Engineer: The target is the copper-sensing transcriptional repressor CsoR from Planctomycetota.

Target sequence: MRRQAIRTIATFSTTTAGGTHGVLQPMHSDDERKKLLNRLRRVTGQVDAVARMVEEDAECVDIVMQISAATGALSKVAQLLLTEHVKQCLHDAADNSNAADREAMLQDLIKLFEKYAQTK

Starting minibinder: DIDRIVDAFGDDPASSLARVVVFAGKFGVIDEEDAEEIYEILQAAKASKDPEERRRYVKEAVRSLLRALQ

Co-folded model of the target and the binder:
């Protein structure tokens, strides 16, 4: 997802789970974004390795172990994104003078966690 | 600023914040030890009959959560 598309979506979007979705710019430094992208590149490489192992008829246990490693690495990316999202939600709540908006932001965070728990 | 965060959790901030803390610990957003500690503070808030004491506990939980997120 391009940086401009993320900022544009964050600017207009109140539709994903009620208003706070994904990573809100501009709180991310270029360094933090680069670290996240590097982790994702490693996951892509791990998925490619799984595909090659399937093509080569590698042992099932070895394929599943490689999938498990890729899954763990991707879950770490999600964990880092959620951490930044929680920080931003709390900071936005501290700065927002509208009580209904503050309450909506934190209820949306709770709903996001509940939905994410269901997909695991 | 902490008062605004507490108010954002609505009429029952101890319960709402406890849900956030439990999920944050479960998903590794904060360490499980920190999540348990903050959860205990929030249970003390729920057990308090004094609204002012209850609010002090909730504010302490928010401070602890912000520290755990750093």
């Amino acid at each position: 997802m391009r940086r401009q598309a993320i900022r544009t979506i964050a600017t207009f979007s109140t539709t994903t789970a009620g208003g706070t979705h994904g990573v809100l710019q501009p709180m991310h430094s270029d360094d933090e974004r680069k670290k996240l992208l590097n982790r994702l590149r490693r996951v892509t490489g791990q998925v490619d390795a799984v595909a090659r192992m399937v093509e080569e008829d590698a042992e099932c246990v070895d394929i599943v172990m490689q999938i498990s490693a890729a899954t763990g690495a991707l879950s770490k990316v999600a964990q880092l994104l959620l951490t930044e999202h929680v920080k931003q939600c709390l900071h936005d709540a501290a700065d927002n003078s509208n009580a209904a908006d503050r309450e909506a932001m934190l209820q949306d965070l709770i709903k996001l966690f509940e939905k994410y728990a269901q997909t695991k | 600023d902490i008062d605004r965060i507490v108010d954002a959790f609505g009429d029952d901030p101890a319960s709402s914040l406890a849900r956030v803390v439990v999920f944050a610990g479960k998903f590794g957003v904060i360490d499980e030890e920190d999540a348990e500690e903050i959860y205990e503070i929030l249970q003390a808030a729920k057990a308090s009959k004094d609204p002012e004491e209850r609010r002090r506990y909730v504010k302490e939980a928010v401070r602890s959560l912000l520290r755990a997120l750093q």

Analyst: Every structure and binding effect here is computed rather than measured.

Engineer: Imagine a binder differing from the start, our reference, only by L65R and L66E. How would its affinity compare?

Analyst: Lower, by prediction. Two leucines in helix 4 become charged, which may remove useful nonpolar surface. Neither design has a reliable placement on the target, so no contacts support that inference.

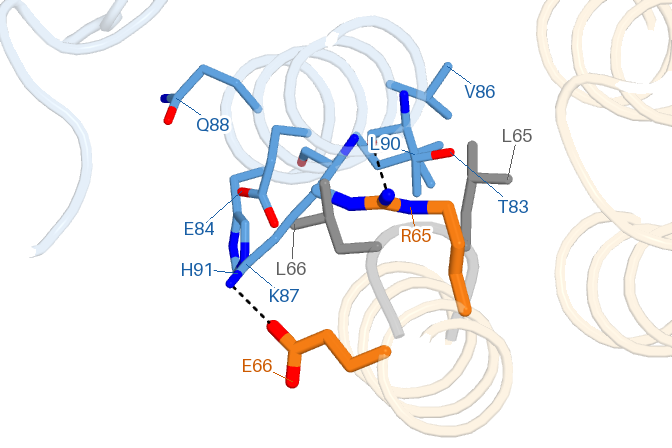
Binder mutations L65R and L66E near target V86, K87 and L90, with the old binder laid onto the new pose, old side chains gray, new ones orange and target residues blue. In every panel, a dashed line is a polar contact in that particular model; the text goes by what most predictions agree on, which may be fewer bonds.

Engineer: Might the A8L and L66Q variant bind more poorly?

Analyst: Yes, poorer binding is expected. Helix 1 gains bulk and helix 4 trades a leucine for a polar amide. The pose stays uncertain, and neither mutation can be singled out.

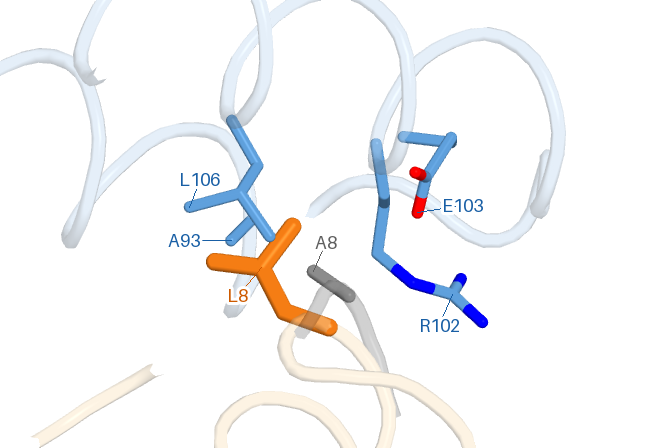
Binder A8L near target A93, R102, E103 and L106.

Engineer: Do D1L and F9I leave binding intact?

Analyst: No, they are predicted to impair it. The binder's first residue loses its acidic side chain and helix 1 loses an aromatic ring, with no dependable contacts to explain the decline.

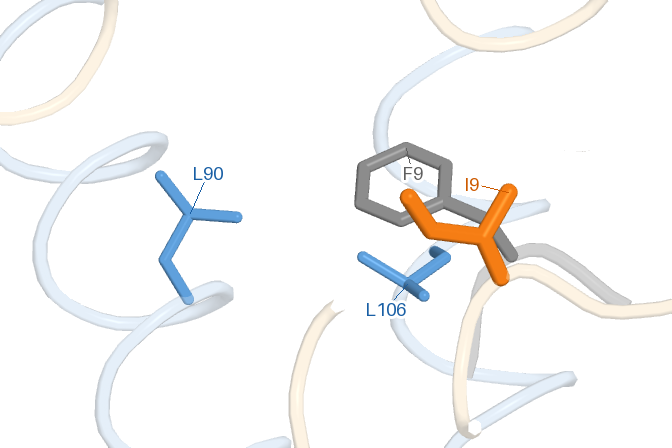
Binder F9I with target L90 and L106.

Engineer: Suppose the only mutation is S16T. How would affinity compare?

Analyst: Predicted affinity is below the reference's. Threonine keeps the hydroxyl but adds a beta branch, which may suit helix 2 less well. The docking remains unresolved.

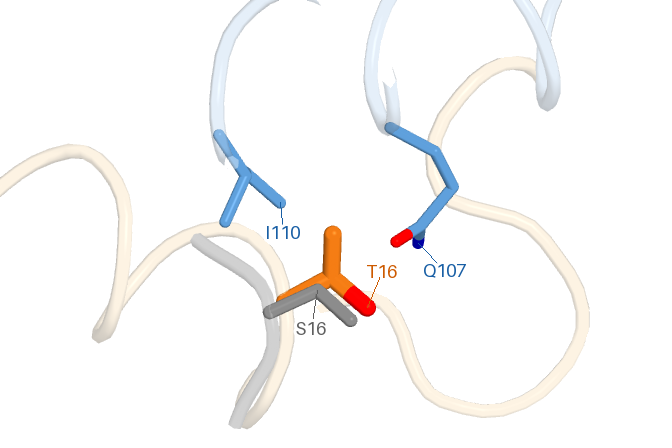
Binder S16T beside target Q107 and I110.

Engineer: Might R19E with L69I weaken binding?

Analyst: Yes, weaker binding is expected. A charge reverses in helix 2 and a nonpolar side chain changes shape in helix 4. Without a settled pose, the cause is unclear.

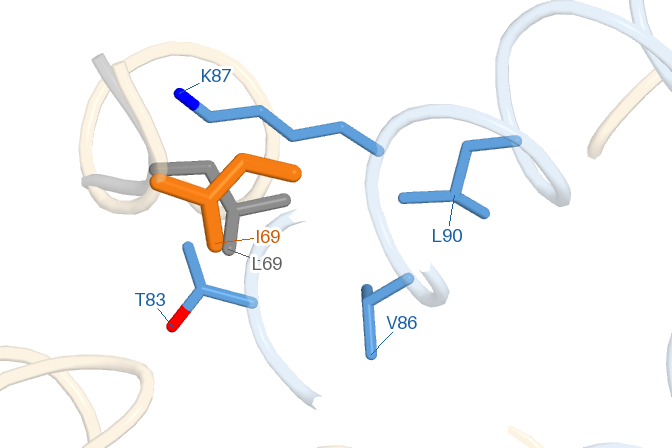
Binder L69I near target T83, V86, K87 and L90.

Engineer: Does V29H preserve binding?

Analyst: No, modelled binding suffers. A small nonpolar residue in the loop after helix 2 becomes a more polar ring, but neither version is placed well enough to show why that matters.

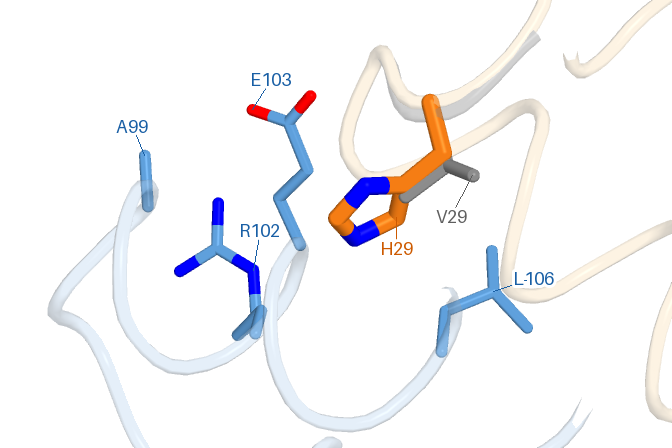
Binder V29H near target R102, E103 and L106, with the old binder laid onto the new pose.

Engineer: Picture the reference with just Q70M. Where would its affinity fall?

Analyst: Predicted affinity is roughly unchanged. The methionine at the binder's tail finds no lasting contact with the target, which may be why. The starting design remains the reference.

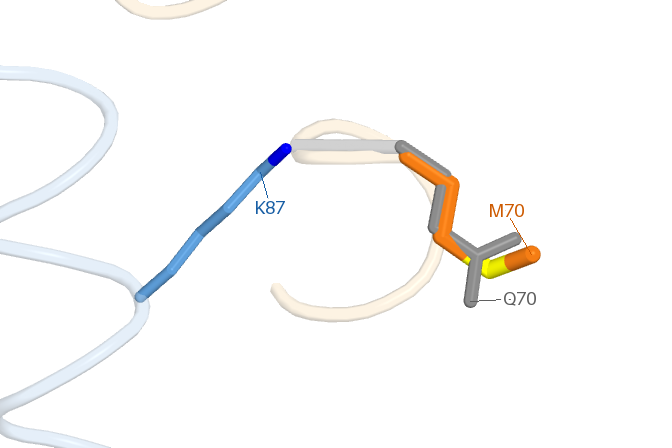
Binder Q70M with target K87.

Engineer: Might A8G with S16N bind more poorly?

Analyst: No, it is expected to bind better, and it becomes the reference. A defined pose now emerges. Binder G8 in helix 1 grazes target R102, E103 and L106, while binder N16 in helix 2 rests against target I110. Removing a methyl may let helix 1 approach, or asparagine may fit better than serine or threonine. This trial cannot separate the two.

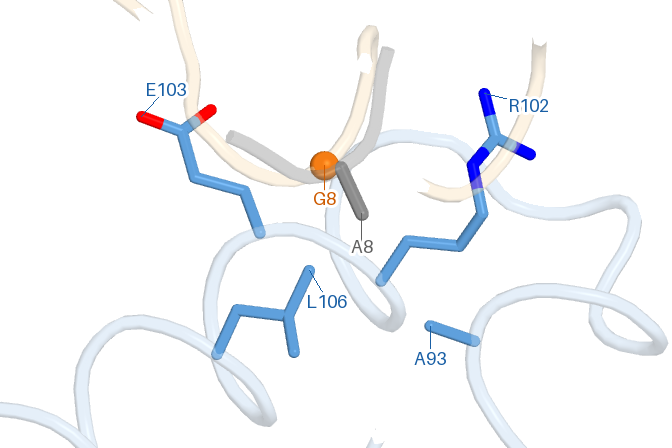
Binder A8G near target A93, R102, E103 and L106.

Engineer: Does adding A24M leave binding intact?

Analyst: No, it impairs predicted binding. Alanine in helix 2 only brushes target F113, whereas methionine lies against both V86 and F113. However, binder R4 loses its hydrogen bond to the backbone of target A94, and binder I5 leaves target L90. The added bulk may shift the binder at helix 1's expense.

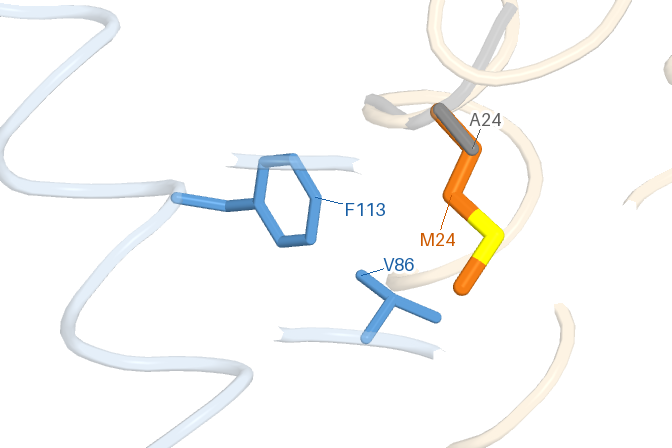
Binder A24M with target V86 and F113.

Engineer: Imagine R19D and F23N together. How would affinity compare?

Analyst: It is predicted to be lower. In helix 2, binder R19 forms a salt bridge with target E114, and aspartate puts a like charge there instead. Binder F23 covers target F113, E114 and A117, while asparagine reaches only F113. Binder V20 also loses target I110. Repulsion and reduced packing could both contribute.

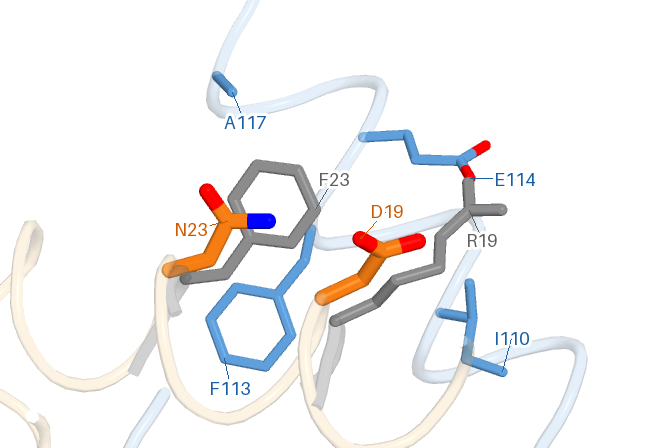
Binder R19D and F23N near target I110, F113, E114 and A117.

Engineer: Might K26V bind more poorly?

Analyst: Yes, far poorer binding is expected, and the pose becomes uncertain. This helix 2 lysine has no persistent partner on the target, so its contacts don't explain the drop.

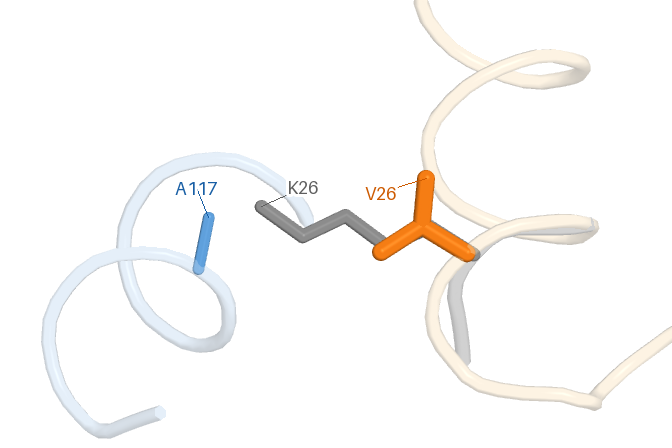
Binder K26V with target A117.

Engineer: Do F23L and K26F preserve binding?

Analyst: No, predicted binding is severely impaired, with no clear pose left. Leucine may cover target F113, E114 and A117 less well than the binder's F23 ring does. But K26 is also replaced, and changing that position alone is already costly with valine.

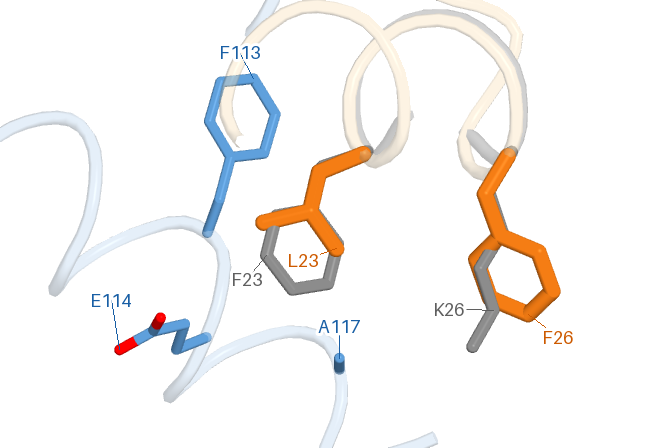
Binder F23L and K26F near target F113, E114 and A117.

Engineer: How would affinity compare with F23W and L69E?

Analyst: Far lower than the reference's, by prediction, and the binder loses its defined placement. Binder L69 in helix 4 nestles against target V86 and K87, and its backbone hydrogen-bonds to K87. Glutamate may be costly to bury there, and tryptophan may crowd the patch around target F113. Either could be responsible.

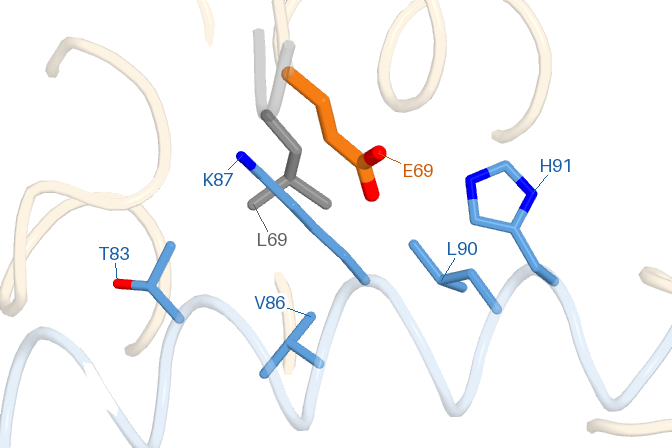
Binder L69E near target V86, K87 and L90.

Engineer: Might R19N with G28M weaken binding?

Analyst: Yes, that is the prediction, and the docking becomes unreliable. Asparagine cannot keep the salt bridge to target E114. The backbone of binder G28 hydrogen-bonds to target Q79, possibly through a loop shape that methionine adopts less easily.

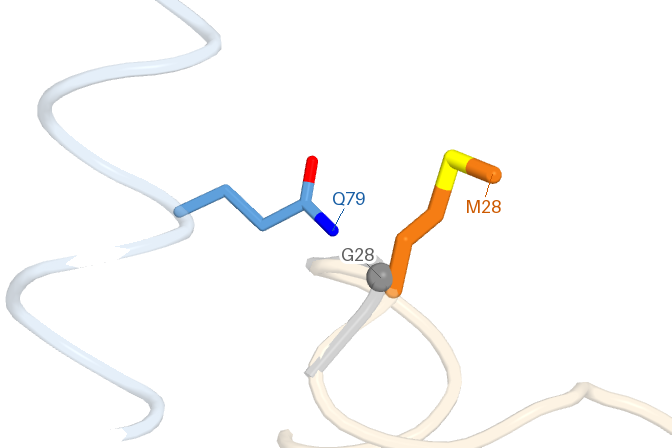
Binder G28M with target Q79.

Engineer: Do D1S and V20L leave binding intact?

Analyst: Yes, and they are predicted to improve it, so both join the reference. Binder D1 leans on target A94, and serine makes a backbone-to-backbone hydrogen bond with it. In helix 2, V20 meets target L109 and I110, while the longer leucine meets L109 and F113. Binder V29 also gains target V86. The nonpolar surfaces may fit better, though neither mutation is tested alone.

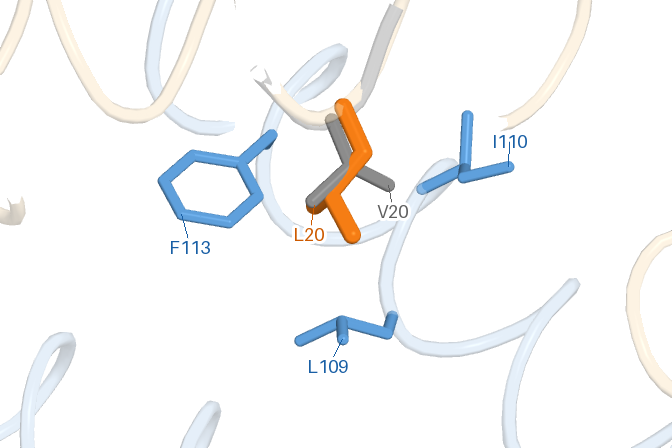
Binder V20L near target L109, I110 and F113.

Engineer: Suppose this reference gains only F23K. How would affinity compare?

Analyst: Computed affinity is lower. Lysine keeps target F113 but gives up the ring's contacts with E114 and A117, and binder V29 loses target V86. No salt bridge to target E114 appears, suggesting that a broad ring serves this spot better than a positive charge.

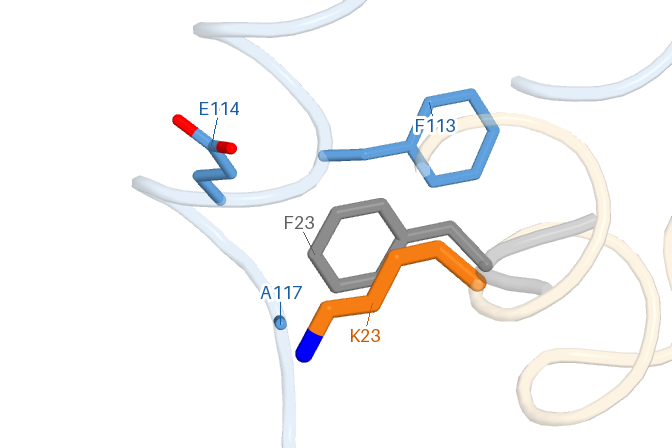
Binder F23K near target F113, E114 and A117.

Engineer: Might A24M, on the current reference, bind more poorly?

Analyst: No, better binding is expected, and the mutation is kept. Alanine now has no stable target contact, and methionine reaches target V86 and F113. Binder V29 loses target V86, but the earlier helix 1 losses do not recur. The two backgrounds differ only by D1S and V20L, which may seat the binder so that methionine fits.

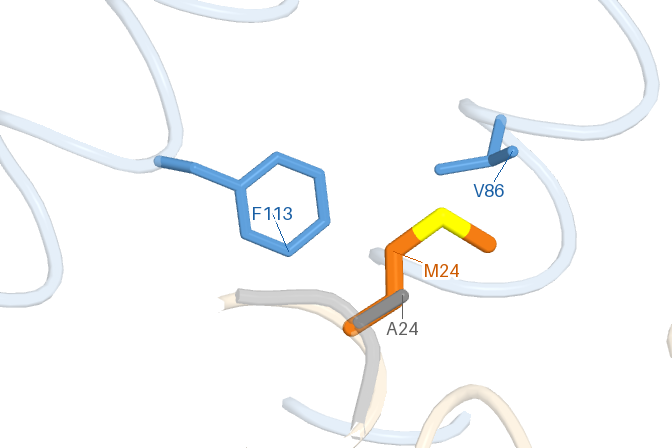
Binder A24M beside target V86 and F113.

Engineer: Do G8L and M24L leave binding intact?

Analyst: No, predicted binding falls sharply and no dependable pose remains. Binder G8 skims target R102, E103 and L106, so leucine may clash there. At binder position 24, branched leucine may not fit against target V86 and F113 as flexible methionine does. Their effects cannot be separated.

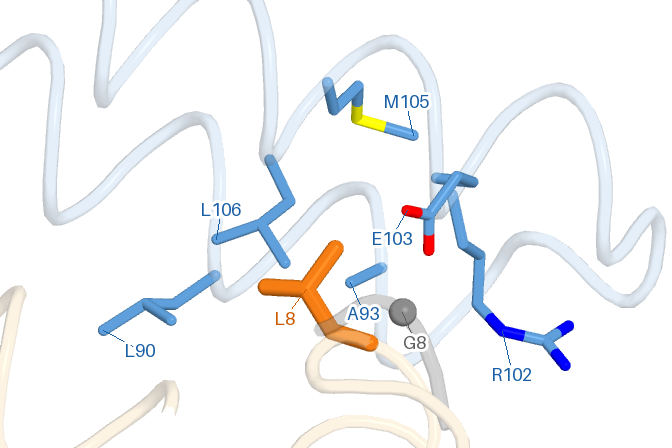
Binder G8L near target A93, R102, E103 and L106.

Engineer: Which design is best overall?

Analyst: The one carrying D1S, A8G, S16N, V20L and A24M. It is predicted to bind far better than the start, with a well-defined interface.

Final sequence: SIDRIVDGFGDDPASNLARLVVFMGKFGVIDEEDAEEIYEILQAAKASKDPEERRRYVKEAVRSLLRALQ

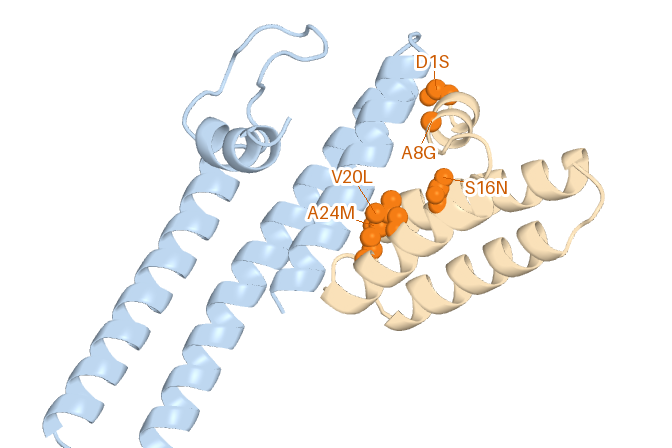
The whole final complex, with the target pale blue, the binder pale orange and side chains that differ from the start as orange spheres.

Engineer: What does this target want from a binder?

Analyst: The predictions favor nonpolar side chains covering its helices. On binder helix 2, L20, M24 and the aromatic F23 and F27 surround target F113. On helix 1, I5 meets target L90, A93 and A94, and F9 meets target L106 and I110. On helix 4, L65 and L66 cover target L90, and L69 covers target V86 and K87. Binder V29 adds contact with target L82, T83 and F113.

Polar links accompany that packing: binder R19 pairs with target E114, binder R4 hydrogen-bonds to the backbone of target D95, and the backbone of binder G28 bonds to target Q79.

In the binder, the predictions favor G8 with N16, keeping K26, and methionine at 24 once S1 and L20 are present. They disfavor threonine at 16, lysine at 23, valine at 26 and histidine at 29. Less certainly, since these come from paired mutations, they argue against bulk at 8 or 28, an acid at 19, and polar or charged replacements for the leucines at 65, 66 and 69.